# Reading an antibody interface with a CDGSH domain protein

The target is a eukaryotic iron-binding zinc finger CDGSH type domain-containing protein.

Target sequence: MSVVVRAGQINAEIKKDVDKVVDMLKAEDLPKKAVFCRCWKSKKFPYCDGAHAKHNTETGDNVGPLIVEKAA

Starting antibody Fv, numbered sequentially along each chain: VH: QVQLVQSGPEVKKPGASVKVSCKASGYTFDYYDISWVRQAPGQGLEWLGWINPRSGDTNYAQKFQGRVTMTTDTSTSTASMELRSLRSDDTAVYYCARLRFGFLDDDPDSFFYYFGPWGQGTLVTVSS VL: DIQMTQSPVSLSASVGDRVTITCRASQSIGSTLNWYQQKPGRAPKLLIYYTDKLATGGPSRFSGRGSETEFSLTISSLQPEDFATYYCQQADFEYATFGQGTKLEIK

Co-folded model of the target and the binder:
Amino acid sequence: MSVVVRAGQINAEIKKDVDKVVDMLKAEDLPKKAVFCRCWKSKKFPYCDGAHAKHNTETGDNVGPLIVEKAA
Amino acid sequence: QVQLVQSGPEVKKPGASVKVSCKASGYTFDYYDISWVRQAPGQGLEWLGWINPRSGDTNYAQKFQGRVTMTTDTSTSTASMELRSLRSDDTAVYYCARLRFGFLDDDPDSFFYYFGPWGQGTLVTVSS
Amino acid sequence: DIQMTQSPVSLSASVGDRVTITCRASQSIGSTLNWYQQKPGRAPKLLIYYTDKLATGGPSRFSGRGSETEFSLTISSLQPEDFATYYCQQADFEYATFGQGTKLEIK
């Protein structure tokens, strides 16, 4: 008989005082290459700050950012 | 073009406070942190901290924790730094600079941070 | 906190010389090391980022190397316009720290 293991929170740290974390951005307000957090640990959330690298080193994970580049 | 234009020189007495402003143009203001660095006459560069314009979150150098307050106003693209309880050894040129973050060749393990461009600097003189 | 130590504090050299400035971190910083050039009365200017990447428009006579705790900046053939003070800097998502600077004087 297998035991169902519940995962912990994906978001342990970011904006815990709101009901749902949502960021709405306009494409024209972004730099040509914008880098977004996918680790839920960036202190510059929703933008990447490199925290995924430390997380990966400590846990053996493979999380990386989302990179969005505007067309020329 | 990216520009950071700072407020004019200040002369203060010991014990007073000073507020230096830095108006940014030519880039997405809330994407990049604003860093503050000072340089006493004939001395090296000293980092005071930076502020995230989007969240208002700050990182201050330990030496300045408790004496410095950094703020931003996104509607005017302006960053400000206030240094309190001034001493004569706070006499320095104060710079704002944009903190840039990126990756080499889209390799997320090769990220970098550096400052640029810099404001022109603001001389703050603290004397009796 | 990470401390950055540069050497020498100052040096004099002739036009055409090869000069090297070193920077040591008190703990490993990987490759997150930058170099800035500052001329008198001017704001610093980025010269090298991520240990060995030349800033856009920078002269090719400047090169950087190193990793972890030991870094260097080399000017392969010193020019008159290279009279300046050079700063190394560590920066990551939490902190930035400058070395104390190296003043380069041209004989």

All structures and binding outcomes here are computed predictions, untested by experiment.

## CDR-H1 and its neighbors

Problem: VH Y31 rests against target P31, A34 and Y47 and hydrogen bonds to the V35 backbone, while VH D33 forms a salt bridge with target K44. What does VH Y31R+D33N do?

Solution: Predicted affinity is far lower, with no reliable binding pose. Losing the ring and the charge pair together may be responsible.

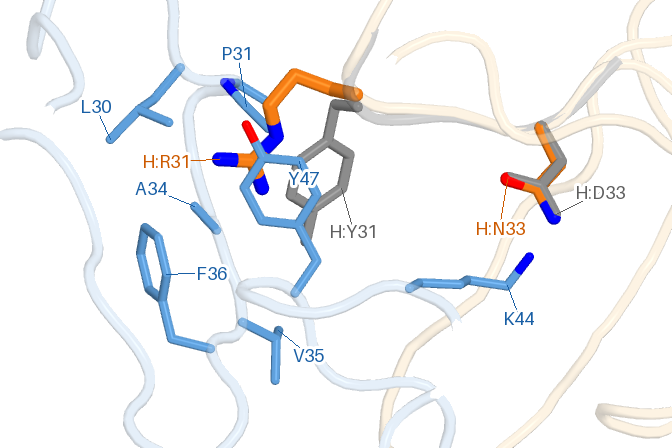
VH Y31R+D33N laid onto the earlier pose near target V35, K44 and Y47, with old side chains gray, new ones orange and target residues blue. Dashes in these pictures mark polar contacts in a single prediction; the discussion ignores those that don't recur across predictions.

Problem: VL F93 contacts target D49. What happens with VH Y31N + VL F93Y, which also replaces the ring beside target P31?

Solution: The pair is predicted to weaken binding sharply, and its placement is uncertain. Asparagine is probably too small and polar to cover the tyrosine's patch, though the VL substitution may contribute.

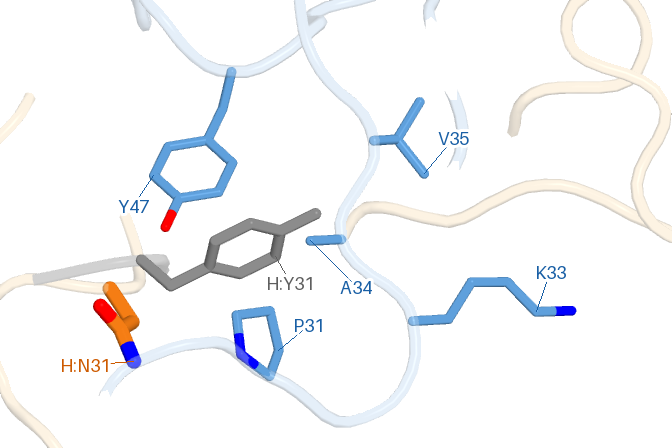
VH Y31N near target P31, A34, V35 and Y47.

Problem: VH Y31F keeps the ring and removes only the hydroxyl. How much does that matter at a residue bonded to the target V35 backbone?

Solution: Predicted affinity is lower, and no dependable pose emerges. This isolated substitution suggests that the hydroxyl helps anchor the loop.

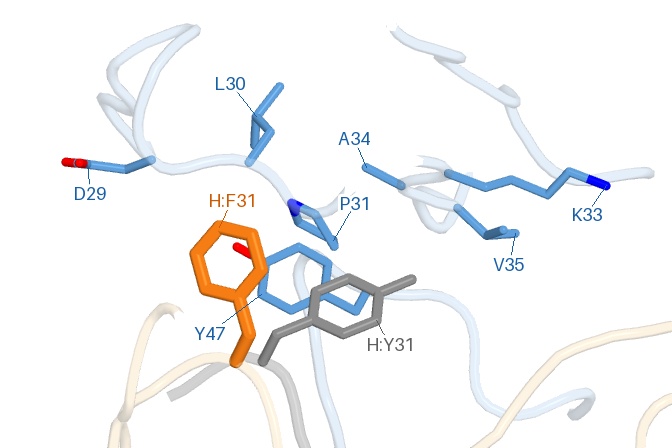
VH Y31F beside target P31, V35 and Y47.

Problem: VH N52 only grazes target K43 and K44. How does VH Y31F+N52L compare with the starting template?

Solution: This mutant is also predicted to weaken binding and has no clear pose. Leucine evidently does not make up for the missing hydroxyl.

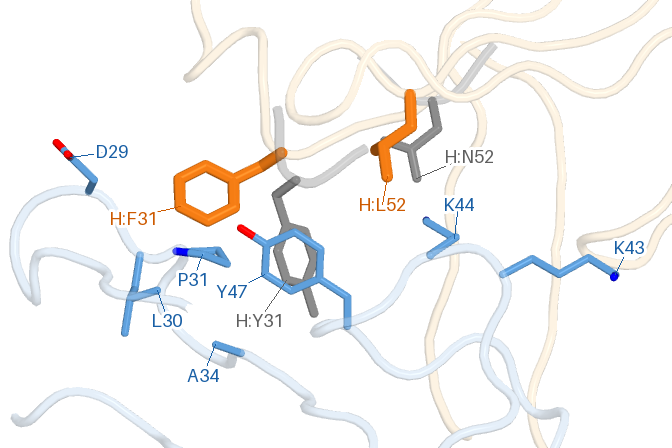
VH Y31F+N52L near target P31, K43, K44 and Y47.

## Across CDR-H3 and CDR-H1

Problem: VH F111 lies against target G50. What follows from VH F111L?

Solution: Predicted affinity drops, and the new contacts are uncertain. Glycine leaves its backbone exposed, which a flat ring may cover better than a branched chain.

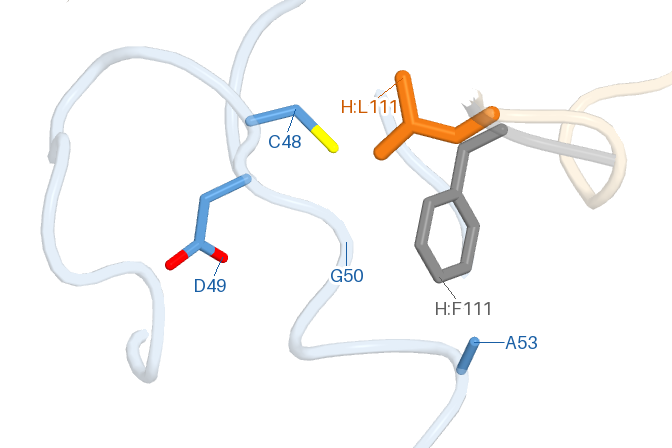
VH F111L beside target D49, G50 and A53.

Problem: VH D30 brushes target Y47, and VH G102 has no consistent contact. What does VH D30T+G102D do?

Solution: It is predicted to strengthen binding and becomes the template. VH T30 lightly touches target D29 and Y47, VH D102 just reaches target K33, and VL F93 gains contact with target K43. Removing an acid near an aspartate and adding one near a lysine could both help, but neither is tested alone.

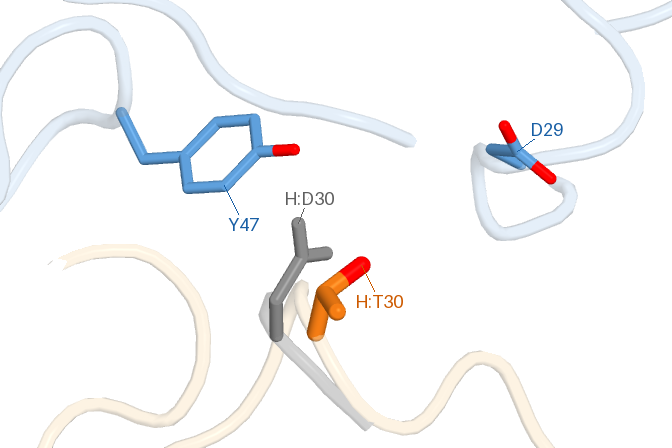
VH D30T near target D29 and Y47.

Problem: VH T28 sits against target D29, L30 and P31, next to the patch under VH Y31. How does VH T28D+Y31L fare?

Solution: Predicted affinity is much lower than the new template's, with no trustworthy pose. Aspartate may repel target D29, and leucine cannot supply the tyrosine's hydroxyl.

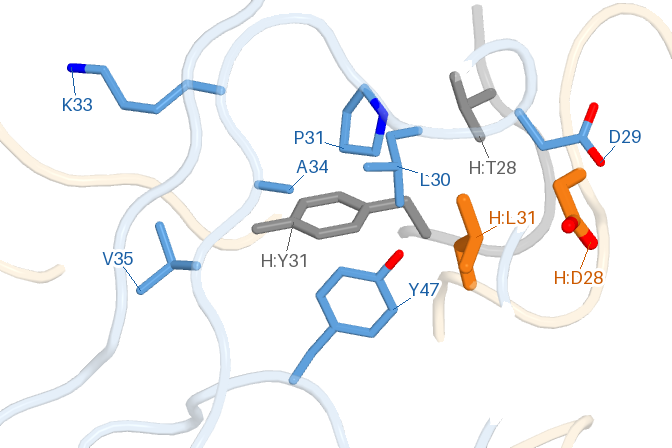
VH T28D+Y31L near target D29, P31 and V35.

Problem: VH Y32 skims target P31, while VH F101 covers target C48, D49 and G50. What happens when VH Y32D+F101S removes both rings?

Solution: Predicted affinity is about the same, so the template stays. VH D32 grazes target K44, and VH S101 makes no lasting contact. VH F111 leaves target A53 and picks up C48 and D49, possibly compensating.

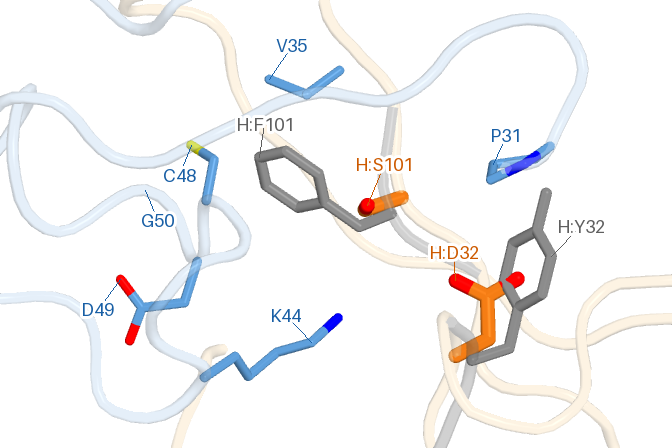
VH Y32D+F101S near target P31, K44, C48 and D49.

Problem: What if VH F101I alone replaces the ring over target C48, D49 and G50?

Solution: Predicted binding hardly changes, and the template is retained. VH I101 meets target K44, while VH F111 trades target A53 for C48, D49 and H52. Again, the nearby ring seems to fill in.

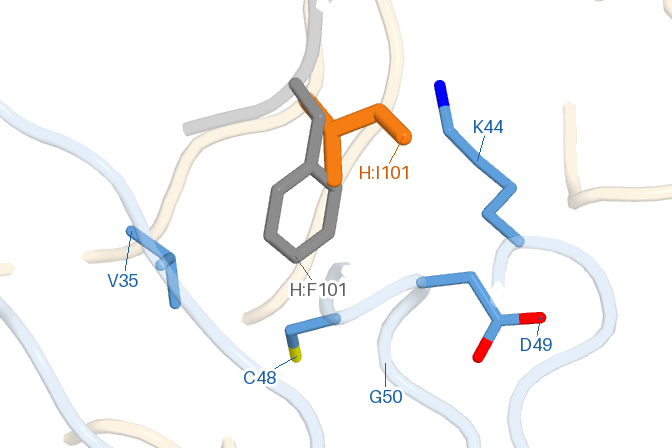
VH F101I near target K44, C48, D49 and G50.

Problem: VH Y31 and Y32 both reach target P31, the latter only faintly. What does VH Y31R+Y32L do?

Solution: It is predicted to weaken binding greatly, leaving the pose unresolved. Since an earlier mutant tolerates losing VH Y32, the arginine is the likelier cause.

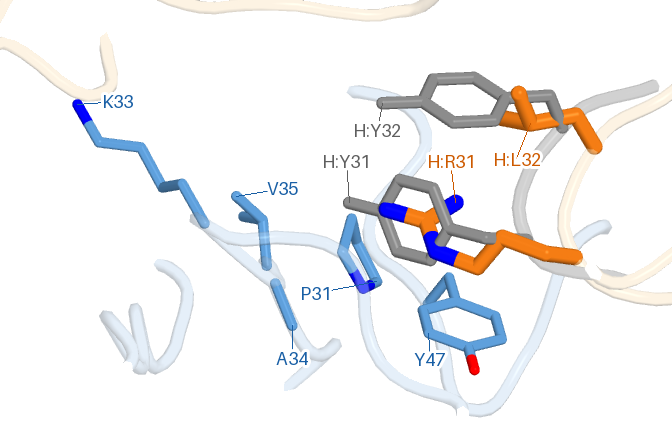
VH Y31R+Y32L near target P31, K33 and Y47.

Problem: VH T28 is a small residue against target D29, L30 and P31. How does the bulkier VH T28Y compare?

Solution: Predicted affinity is lower. Tyrosine keeps those neighbors and adds target E28, so the contacts do not explain the loss.

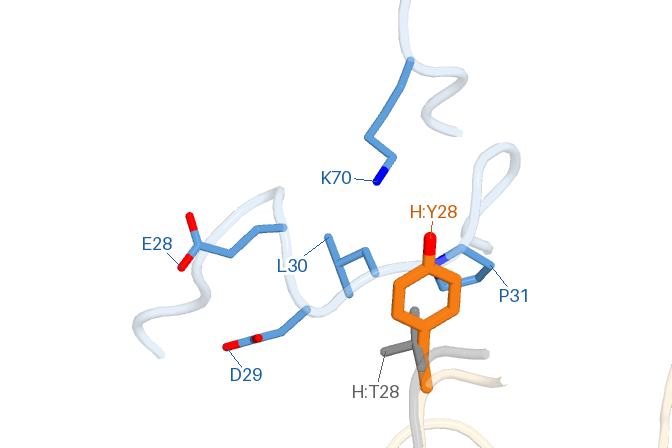
VH T28Y beside target E28, D29, L30 and P31.

Problem: In this template, VH D33 only brushes target K44, while VH Y31 still bonds to the target V35 backbone. What comes of VH Y31F+D33Y?

Solution: Predicted affinity falls steeply, and the mutant cannot be placed reliably. Swapping an acid for a bulky ring near the lysine may compound the loss of the hydrogen bond.

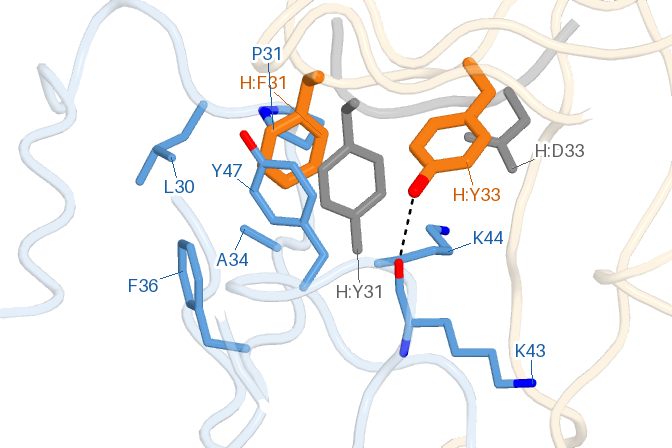
VH Y31F+D33Y near target P31, K44 and Y47.

Problem: VH Y113 leans on target D49 and hydrogen bonds to its backbone, while VH F101 spans target C48 to G50. What does VH F101L+Y113R change?

Solution: Predicted affinity is essentially level, and the template stands. VH L101 contacts target D49, VH R113 keeps the backbone bond, and VH Y31 gains a backbone hydrogen bond with target K44. Preserving the bond at VH 113 may matter more than preserving the ring.

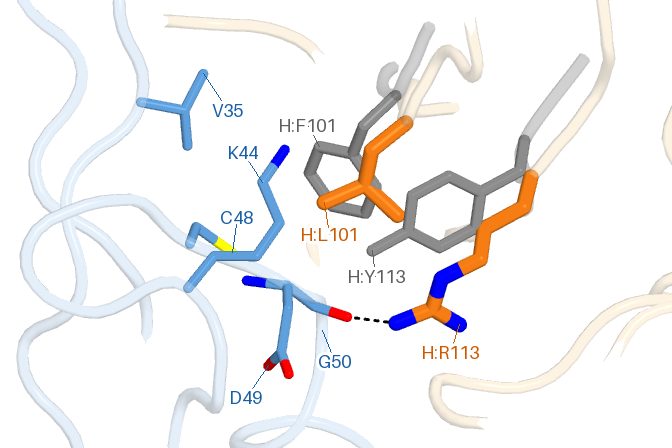
VH F101L+Y113R near target K44, C48, D49 and G50.

## CDR-H2 and the surrounding loops

Problem: VH Y31 bonds to target V35, VH N52 skims target K44, and VH F111 covers target G50 and A53. How does VH Y31F+N52Q+F111Q fare?

Solution: The combination is predicted to weaken binding. VH F31 adds target L30 and F36 but lacks the V35 bond, VH Q52 meets target K44 and Y47, and VH Q111 bonds to the target G50 backbone. Meanwhile, VH P108 and D109 lose contacts with target H52, P65 and A53. These losses apparently outweigh the gains.

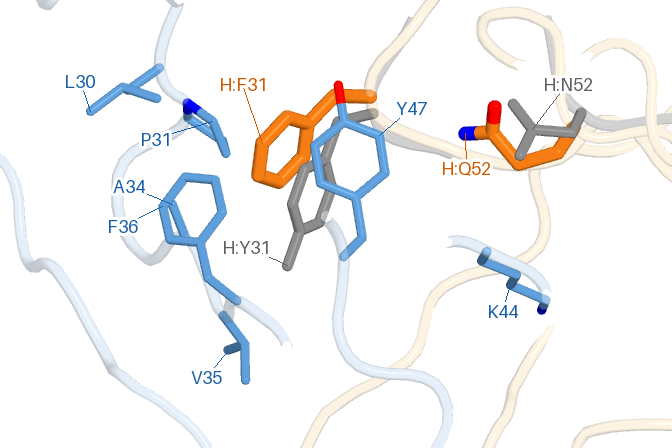
VH Y31F+N52Q near target V35, F36, K44 and Y47.

Problem: VH R54 forms a salt bridge with target D23 and lies against P46 and Y47. What is the effect of VH R54Y?

Solution: Predicted affinity is higher, making this the new template. Tyrosine hydrogen bonds to target D23 and nestles against D23, L25, P46 and Y47. A ring with a polar tip probably suits this partly hydrophobic patch better than a flexible, charged chain.

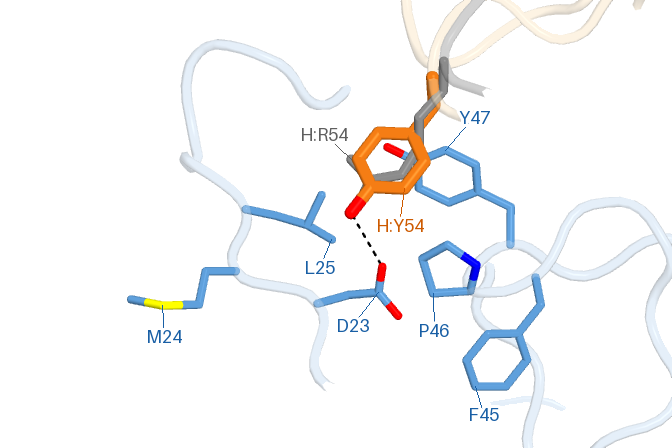
VH R54Y beside target D23, L25, P46 and Y47.

Problem: VH Y54 now bonds to target D23, and VH Y113 to the target D49 backbone. What does VH Y54E+Y113P do?

Solution: Predicted affinity is far lower, with no convincing pose. Glutamate may repel target D23, while proline cannot donate a hydrogen bond and could distort CDR-H3.

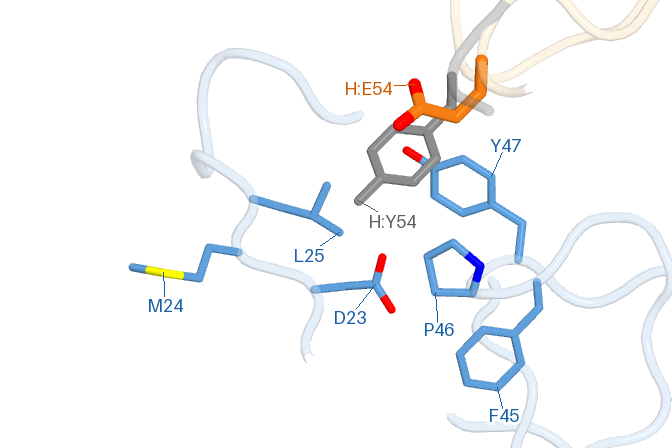
VH Y54E near target D23, L25 and Y47.

Problem: VH Y31 holds its usual patch, VH F101 now only grazes target V35 and C48, and VH F103 rests on target V35 and I67. What about VH Y31F+F101A+F103L?

Solution: This mutant is predicted to weaken binding severely. VH F31 loses the target V35 bond, VH A101 has no stable contact, and VH L103 keeps its neighbors. Despite new backbone bonds from VH T28 and T30, VH T28 slips off target L30 and P31, and VH D106 approaches the like-charged target E69. Several penalties probably add up.

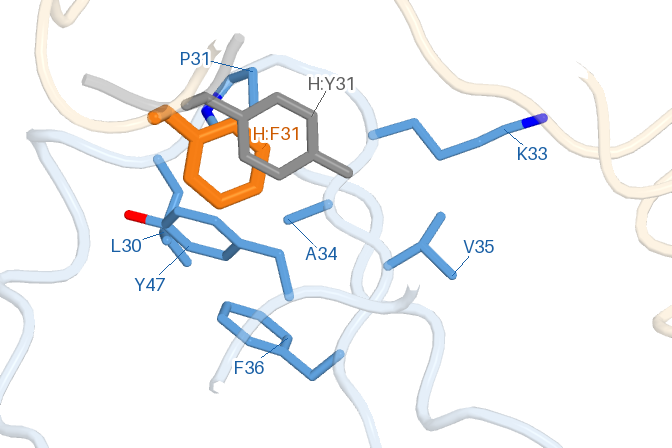
VH Y31F near target P31, V35, F36 and Y47.

Problem: VH N52 and L99 each touch target K44 lightly, and VL G30 has no regular contact. What happens with VH N52L+L99Y + VL G30Y?

Solution: Predicted affinity is higher, and all three substitutions are kept. VH L52 settles against target K44 and Y47, and VH W50 gains contact with K44, although VH T28 loses target P31. VH Y99 still only skims K44, and VL Y30 makes no steady contact. Hydrophobic packing along the lysine's carbon chain is a plausible reason, but no substitution is isolated.

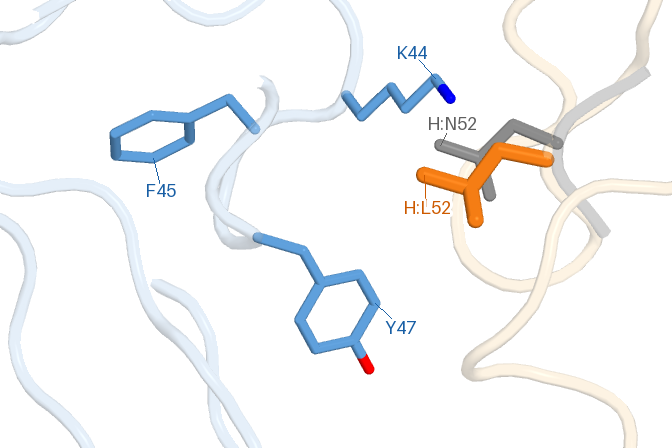
VH N52L beside target K44, F45 and Y47.

## What this target wants

The best design carries VH D30T+N52L+R54Y+L99Y+G102D + VL G30Y. Its interface is modelled with confidence, and its predicted affinity is far higher than that of the starting design.

Final sequence: VH: QVQLVQSGPEVKKPGASVKVSCKASGYTFTYYDISWVRQAPGQGLEWLGWILPYSGDTNYAQKFQGRVTMTTDTSTSTASMELRSLRSDDTAVYYCARYRFDFLDDDPDSFFYYFGPWGQGTLVTVSS VL: DIQMTQSPVSLSASVGDRVTITCRASQSIYSTLNWYQQKPGRAPKLLIYYTDKLATGGPSRFSGRGSETEFSLTISSLQPEDFATYYCQQADFEYATFGQGTKLEIK

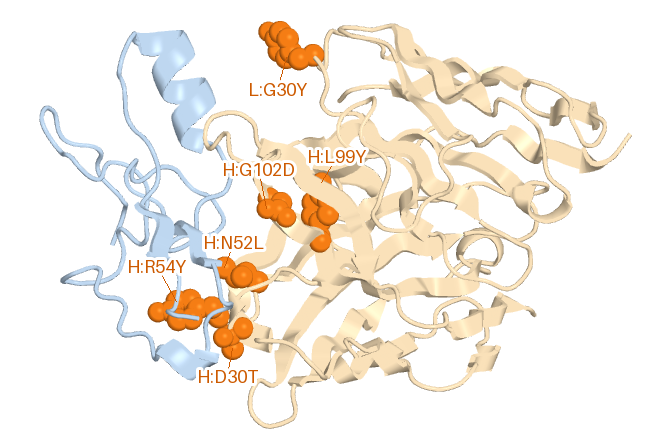
The whole final complex, with the target pale blue, the binder pale orange and side chains that differ from the start as orange spheres.

Above all, the predictions favor tyrosine at VH 31, covering target P31, A34 and Y47 while bonding to the V35 backbone. Every mutant that replaces it has lower predicted affinity, even with phenylalanine. They also favor tyrosine at VH 54 for target D23 and its hydrophobic neighbors, phenylalanine at VH 111 over target G50, and threonine over tyrosine at VH 28.

Around target K43 and K44, the preferred design combines salt bridges from VL E94 and VH D33 with packing from VH W50, VH L52 and VL F93. VH F103 covers target V35, P65 and I67, and VH T30 and D102 are favored as a pair. VH 101 is more forgiving, and VH 113 accepts arginine alongside VH F101L.

The predictions argue against acids facing target D23 or D29 and against proline at VH 113, although that evidence comes from combined substitutions. Extra contacts alone do not ensure higher predicted affinity: the favored designs add packing while keeping the VH Y31 hydrogen bond intact.